A nanobody against a DUF6879 family protein

The target is a DUF6879 family protein from Yinghuangia sp. ASG 101, or possibly one domain of it.

Target sequence: MPRQHTVTIDELFDTCARSAVHLELRDQYALGTQADAFAAWRAGKLSREERAARWNGFHETVTAAVGRGVVFRRLRVVSVPVSPYIAFEHAGTAAAIKAGEDVRWVARFDVRDLLLPSHDFWIFDDRWITWAVFDGEGVVRSREVDDDPSLAAHLMTGFEQAWQRAIPHAEFKV

The site combines hydrophobic residues (I9, F13, F58) and acidic ones (D10, D14, E60) on the target's helices. Its loops contribute T33 and the stretch from R54 to N56, and a strand contributes R143.

The binder is a 113-residue nanobody, numbered sequentially rather than by an antibody scheme. All structures and binding changes here come from a computational model, and none is measured.

Starting sequence: QVQLQESGGGLVQAGGSLRLSCAASGNIYYFDDLGWYRQAPGKEREFVAAITRRGTTNYADSVKGRFTISRDNAKNTVYLQMNSLKPEDTAVYYCASDEGDYWGQGTQVTVSS

The two are predicted to dock like this:
Amino acid sequence: MPRQHTVTIDELFDTCARSAVHLELRDQYALGTQADAFAAWRAGKLSREERAARWNGFHETVTAAVGRGVVFRRLRVVSVPVSPYIAFEHAGTAAAIKAGEDVRWVARFDVRDLLLPSHDFWIFDDRWITWAVFDGEGVVRSREVDDDPSLAAHLMTGFEQAWQRAIPHAEFKV
Amino acid sequence: QVQLQESGGGLVQAGGSLRLSCAASGNIYYFDDLGWYRQAPGKEREFVAAITRRGTTNYADSVKGRFTISRDNAKNTVYLQMNSLKPEDTAVYYCASDEGDYWGQGTQVTVSS
Repeated sequence: MPRQHTVTIDELFDTCARSAVHLELRDQYALGTQADAFAAWRAGKLSREERAARWNGFHETVTAAVGRGVVFRRLRVVSVPVSPYIAFEHAGTAAAIKAGEDVRWVARFDVRDLLLPSHDFWIFDDRWITWAVFDGEGVVRSREVDDDPSLAAHLMTGFEQAWQRAIPHAEFKV
Repeated sequence: QVQLQESGGGLVQAGGSLRLSCAASGNIYYFDDLGWYRQAPGKEREFVAAITRRGTTNYADSVKGRFTISRDNAKNTVYLQMNSLKPEDTAVYYCASDEGDYWGQGTQVTVSS
């Protein structure tokens, strides 16, 4: 049954009160404006410290929400050994942590028994679900919003099971 | 889907002004630092300016003081006011999102001496 969504994703980030959780499932996303930085990273011309210093509007948004008392958690499900792309993202995670996210990593094989969804999501306040719909090359084709507390509760059960197995960012070696 | 459409490029004399617009169509979503990049013939693409959805701006040193980026979130549109233009500003100007998923087609700016 299609749902009418009157709230935007930006509004969810600006108004969430308690919790925002993010599940990220891919070993590769389209690079976009980060392509030059990633090429420099691959060539050994971008240090881990330089990558970690990147700060943008997402970090600004997270900082504001954390200042309101929102608990942010990010779970990355990755294949191991990690790809160069995931190593690049791992280096960039320092900024997310500085913004106030609690970030954990889990090997894909270690959650093979969990029926996680096939799509990346955010869940705000155990209610609002946003989905990222990627094409086969990792380009976001759409982002969708569901107002479905029953589905959110179901997805949170899987998220929490994976989260309990996951390794805090500082302990996850790439 | 999000599409970015640039407009406002053209030919202008050195010392002149142009105003570029970048209209986003489709659902604008979180993390969109919208920004301008440019590429001159035979050169690598370079950052020009960016603005966050909360209004924080950042500029390349080469344009600071001459260019002003602004944003109308209700219209999903970003503007680049370019003053005191120099021949060195000649390039194709691209609008892009910071997540990197979306680029415009580019608009040509040519500054004659």

The first mutant combines T52->N and R53->Y in CDR2, and is far less likely to bind, by the model. In the starting design, binder T52 rests against target G57 and E60 and hydrogen-bonds to E60, while binder R53 forms a salt bridge with target D14 and a hydrogen bond with T61. The mutant cannot be placed reliably, so neither edit can be singled out.

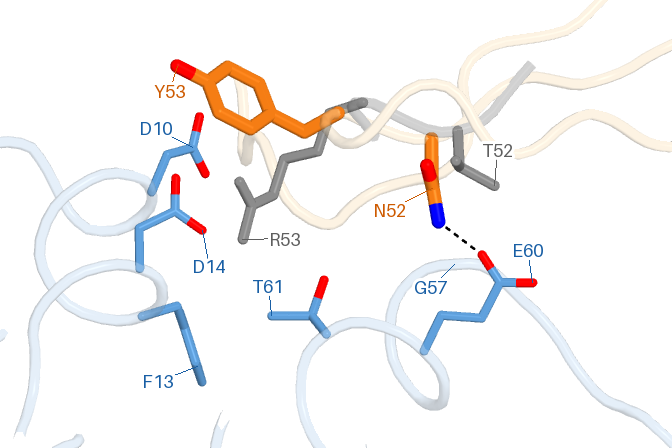
T52->N and R53->Y near target D14, G57, E60 and T61, with old side chains gray, new ones orange and target residues blue. In every panel, a dashed line is a polar contact in that particular model; only those that persist from model to model count as bonds in the text.

With Y29->L in CDR1 and T52->L in CDR2, predicted binding is far weaker than at the start. The edits remove the ring that lies against target R143 and the hydroxyl that bonds to target E60, and no dependable pose emerges. Both mutants so far replace T52, which hints that its small polar side chain matters, though each has a second edit.

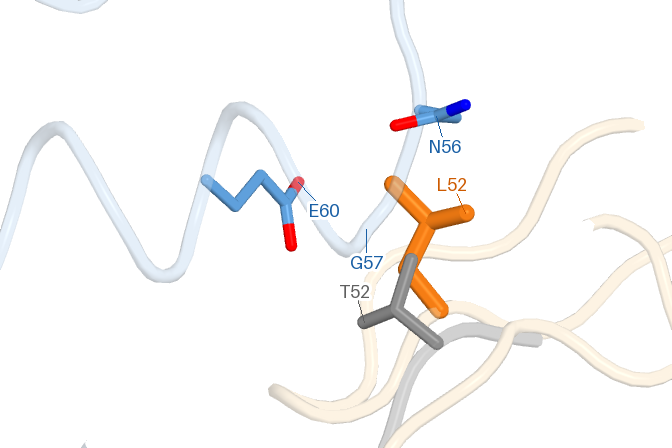
T52->L beside target N56, G57 and E60.

S97->Q in CDR3 leaves predicted binding about the same. Serine and glutamine both only graze target T33, so the longer side chain adds little. The starting design remains the best design so far.

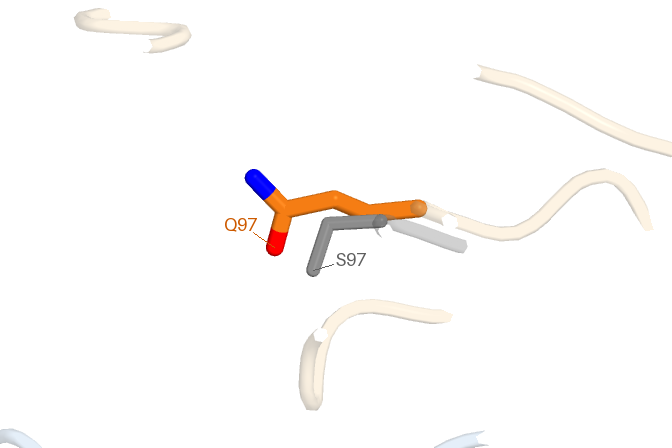
S97->Q, with no target residue close enough to show.

Y30->K in CDR1 together with G100->A in CDR3 makes predicted binding stronger. Binder Y30 lies against target I9 and F13. K30 instead rests on target D10, keeps the backbone hydrogen bond to it, and forms a salt bridge with D14, so a positive charge seems to suit this acidic patch. Binder G100 brushes target G32 and T33, while A100 has no lasting contact.

The pose also shifts: binder Y29 meets target I9, binder F31 makes a backbone-to-backbone hydrogen bond with target F58, and binder T52 reaches target N56. The gain cannot be assigned to one edit, and both are carried forward.

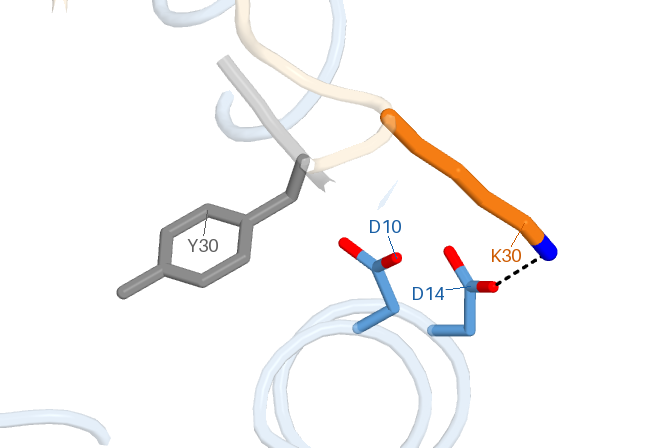
Y30->K beside target D10 and D14, with the old binder laid onto the new pose.

Made on this new background, S97->Q gives a design far less likely to bind, by the model. Position 97 still only grazes target T33, but the salt bridge from binder K30 to target D14 disappears. The larger side chain may act indirectly, by changing how the binder sits. The edit is dropped.

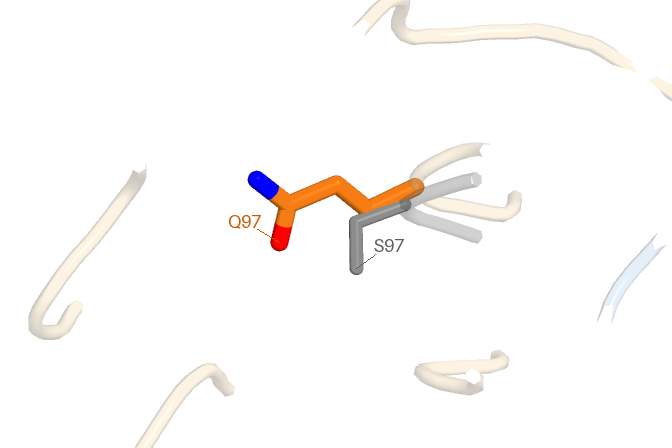
S97->Q in CDR3, with no target residue near enough to draw.

Predicted binding is stronger with the binder edit R54->K in CDR2. Lysine lies against target E60 just as arginine does, so the local contact does not explain the gain. Elsewhere, binder framework residue F47 gains a backbone hydrogen bond to target D36 and contact with target R54, and binder D98 settles against target T33. The smaller charged group may let the binder seat more closely. K54 joins the best design so far.

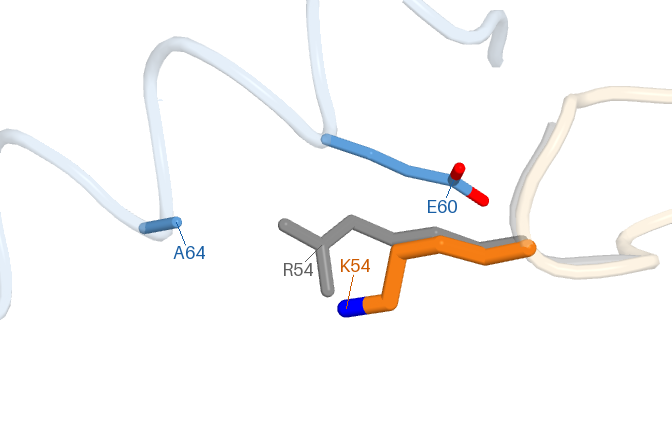
Binder R54->K next to target E60 and A64.

The CDR3 pair D98->E and D101->G weakens predicted binding. Binder D98 touches and hydrogen-bonds to target T33 and forms a salt bridge with target R54. E98 holds on to T33 and adds a backbone hydrogen bond, but lacks the bridge despite its equal charge, suggesting that length matters. G101 loses the faint contacts of D101 with target A30, G32 and T33.

Elsewhere, binder R53 replaces K30 as the partner of target D14, and binder F47 leaves target R54. Binder F31 trades its backbone bond with target F58 for contact with G57, and binder Y29 gains a hydrogen bond to target R143. Neither edit is kept.

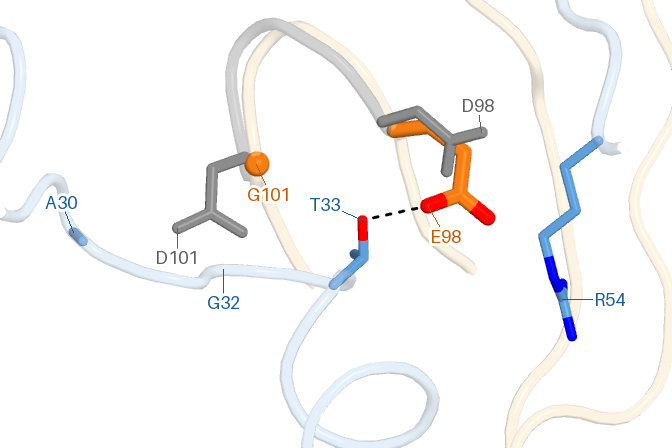
D98->E and D101->G with target A30, G32, T33 and R54.

A mutant with I28->Y in CDR1 and A96->N in CDR3 is much less likely to bind, by the model. Binder I28 just reaches target D10, whereas Y28 has no stable partner, and N96 presses on target T33 where alanine only brushes it. The pose shifts, binder R53 again takes target D14 from K30, and binder F47 loses its contacts with target D36 and R54. These losses plausibly outweigh the closer fit at T33.

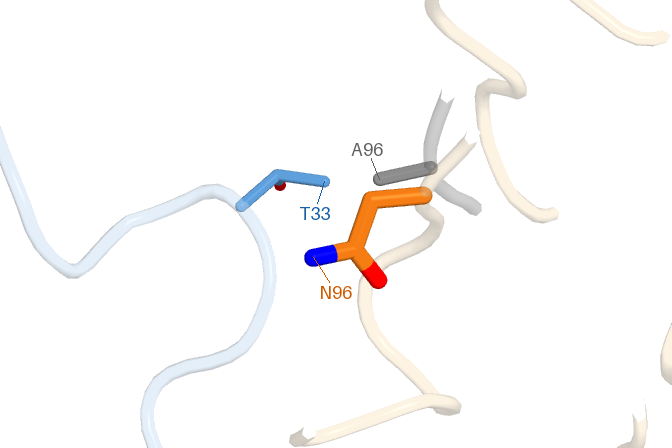
A96->N beside target T33.

S97->Q, now on the design carrying K54, gives weaker predicted binding. Its own marginal contact with target T33 is unchanged, but its binder neighbor D98 no longer lies against T33. Glutamine gains no contact on any of the three backgrounds, and its cost appears to depend on the surrounding interface.

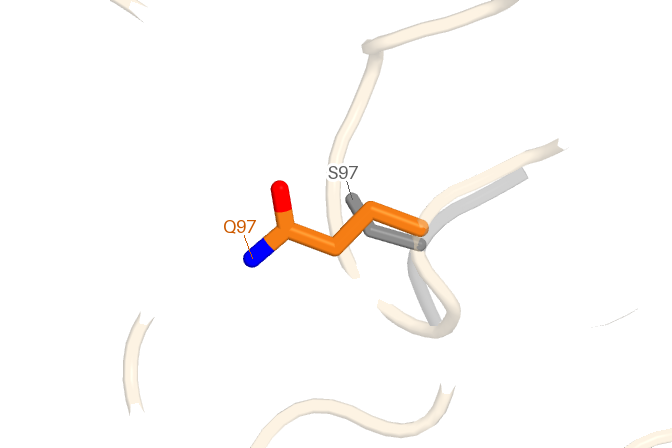
The S97->Q edit, with no target residue within drawing range.

With D33->P in CDR1, predicted binding is far weaker. Binder D33 sits against target N56 and hydrogen-bonds to the backbone of target G57. Proline's side chain cannot make that bond and also constrains the backbone. The model finds no reliable pose.

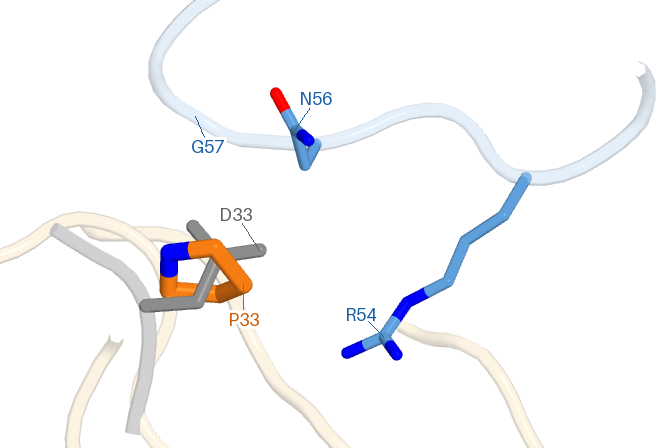
D33->P near target R54, N56 and G57, with the mutant laid onto the earlier design's pose.

D33->G makes the design far less likely to bind, by the model, and again its placement is uncertain. Flexible glycine fares like rigid proline, so the likelier common cause is losing the aspartate's grip on target N56 and G57.

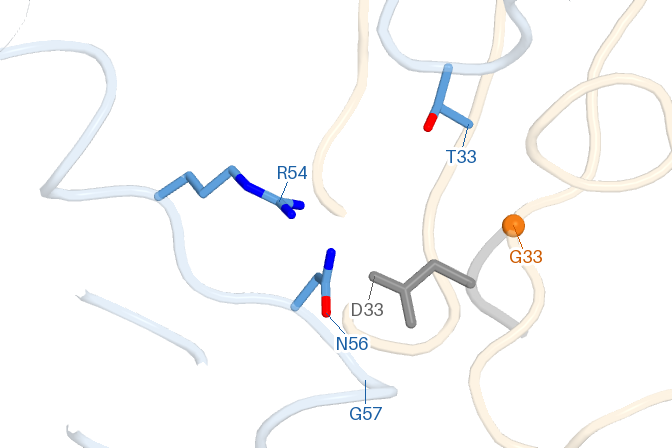
D33->G with target T33, R54, N56 and G57.

Combining N27->D in CDR1 with D98->G in CDR3 weakens predicted binding. Neither residue at binder position 27 engages the target steadily. G98 makes only a backbone hydrogen bond to target T33, with no side chain to rest there or pair with target R54. That loss is the more visible explanation, although the added charge at 27 could contribute.

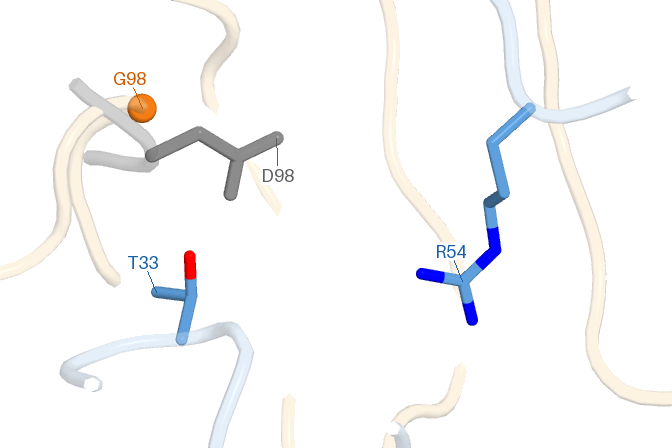
D98->G beside target T33 and R54.

For D98->M with D101->G, both in CDR3, predicted binding is much weaker. M98 lies against target T33 and bonds to it through the backbone, but has no charge for target R54. G101 only skims target G32 and T33. Binder Y29 gains a hydrogen bond to target R143, yet binder F47 leaves target R54 and binder N58 loses its hydrogen bond to the target W55 backbone. The hold on this target loop seems to loosen.

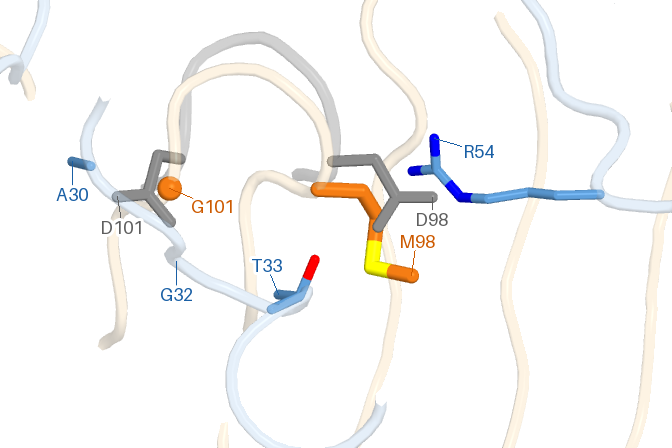
D98->M and D101->G among target A30, G32, T33 and R54.

D33->E in CDR1 plus D101->N in CDR3 yields a design far less likely to bind, by the model. There is no trustworthy pose from which to read new contacts. Glutamate keeps the charge of binder D33, but its extra carbon may spoil the fit to target N56 and G57. This mutant alone cannot separate the two edits.

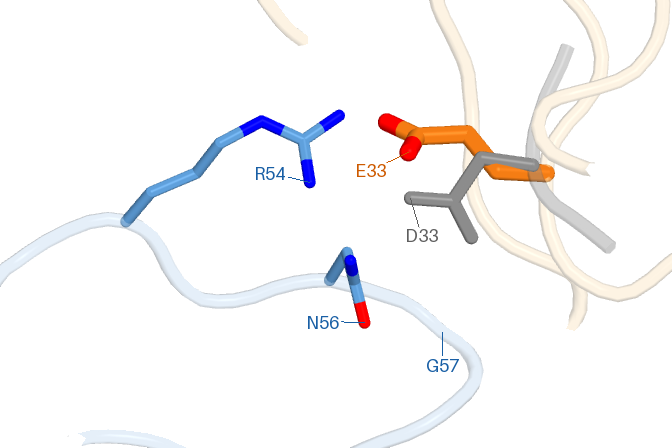
D33->E near target R54, N56 and G57.

T56->H in CDR2 plus D101->N in CDR3 is more likely to bind, by the model. Binder T56 hydrogen-bonds to target E60, whereas H56 lies against target W55, whose broad aromatic side chain may suit a ring. N101 still brushes target G32 and T33 but no longer A30. Histidine makes the clearer change, though its effect is not isolated, and both edits are kept. Since N101 is tolerated here, D33->E is the likelier cause of the previous result.

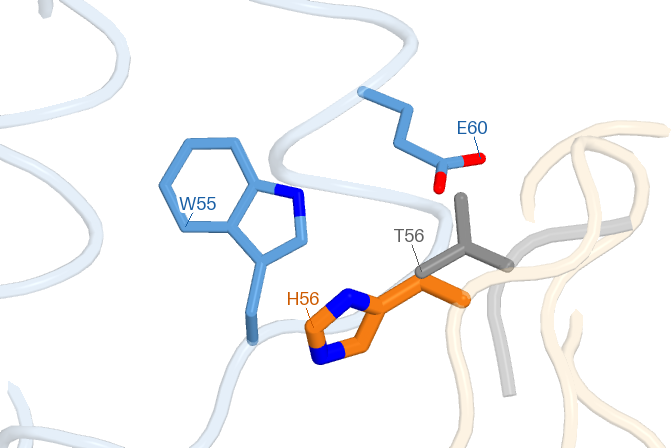
T56->H with target W55 and E60.

N101->S in CDR3 leaves predicted binding essentially unchanged. Serine skims target G32 and T33 as asparagine does, and a new backbone hydrogen bond from binder D98 to target T33 brings no clear benefit. N101 stays.

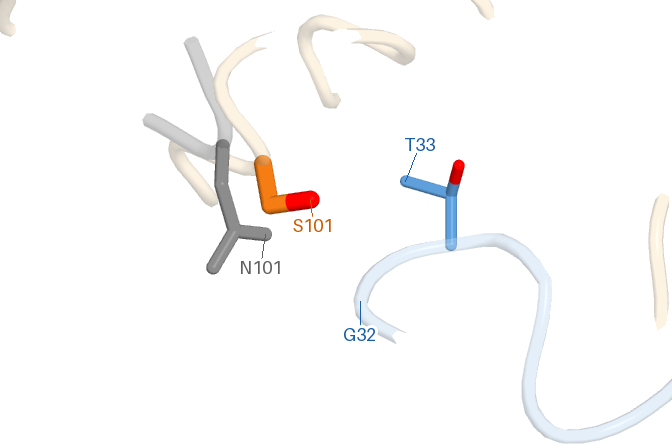
N101->S beside target G32 and T33.

The best design overall carries Y30->K, R54->K, T56->H, G100->A and D101->N. Its predicted binding is far stronger than that of the start, and its interface is modelled with confidence.

Final sequence: QVQLQESGGGLVQAGGSLRLSCAASGNIYKFDDLGWYRQAPGKEREFVAAITRKGHTNYADSVKGRFTISRDNAKNTVYLQMNSLKPEDTAVYYCASDEANYWGQGTQVTVSS

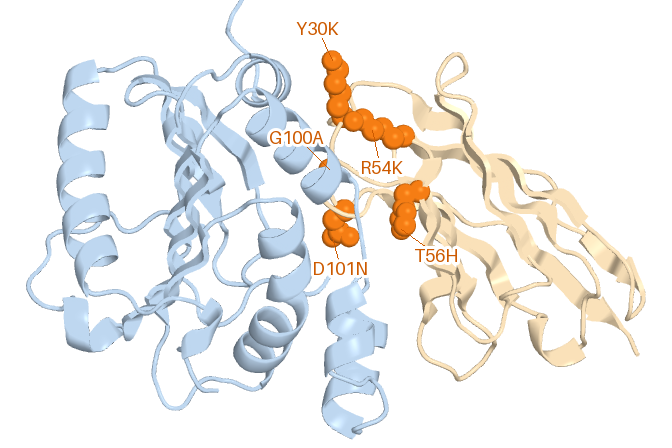
The final complex, with the target pale blue, the binder pale orange and side chains that differ from the start as orange spheres.

The predictions favor short acidic side chains facing the target's R54 to G57 stretch: binder D33 for N56 and the G57 backbone, and binder D98 for R54 and also T33. They favor keeping a small hydroxyl-bearing residue at binder 52 for target E60, and lysine over arginine at binder 54. Lysine at binder 30 for target D10 and D14, and histidine at binder 56 for target W55, also appear favored, though each arrives with a second edit.

Binder aromatics supply much of the remaining modelled interface, with Y29 on target I9 and R143, F31 on target F13 and F58, F47 on target R54, and Y37 and W103 on target T33. Binder E99 pairs with target R143. Binder position 101 is peripheral and accepts asparagine or serine. The predictions argue against removing or lengthening the aspartates at 33 and 98, against glutamine at 97, and against edits that cost K30 its salt bridge to target D14.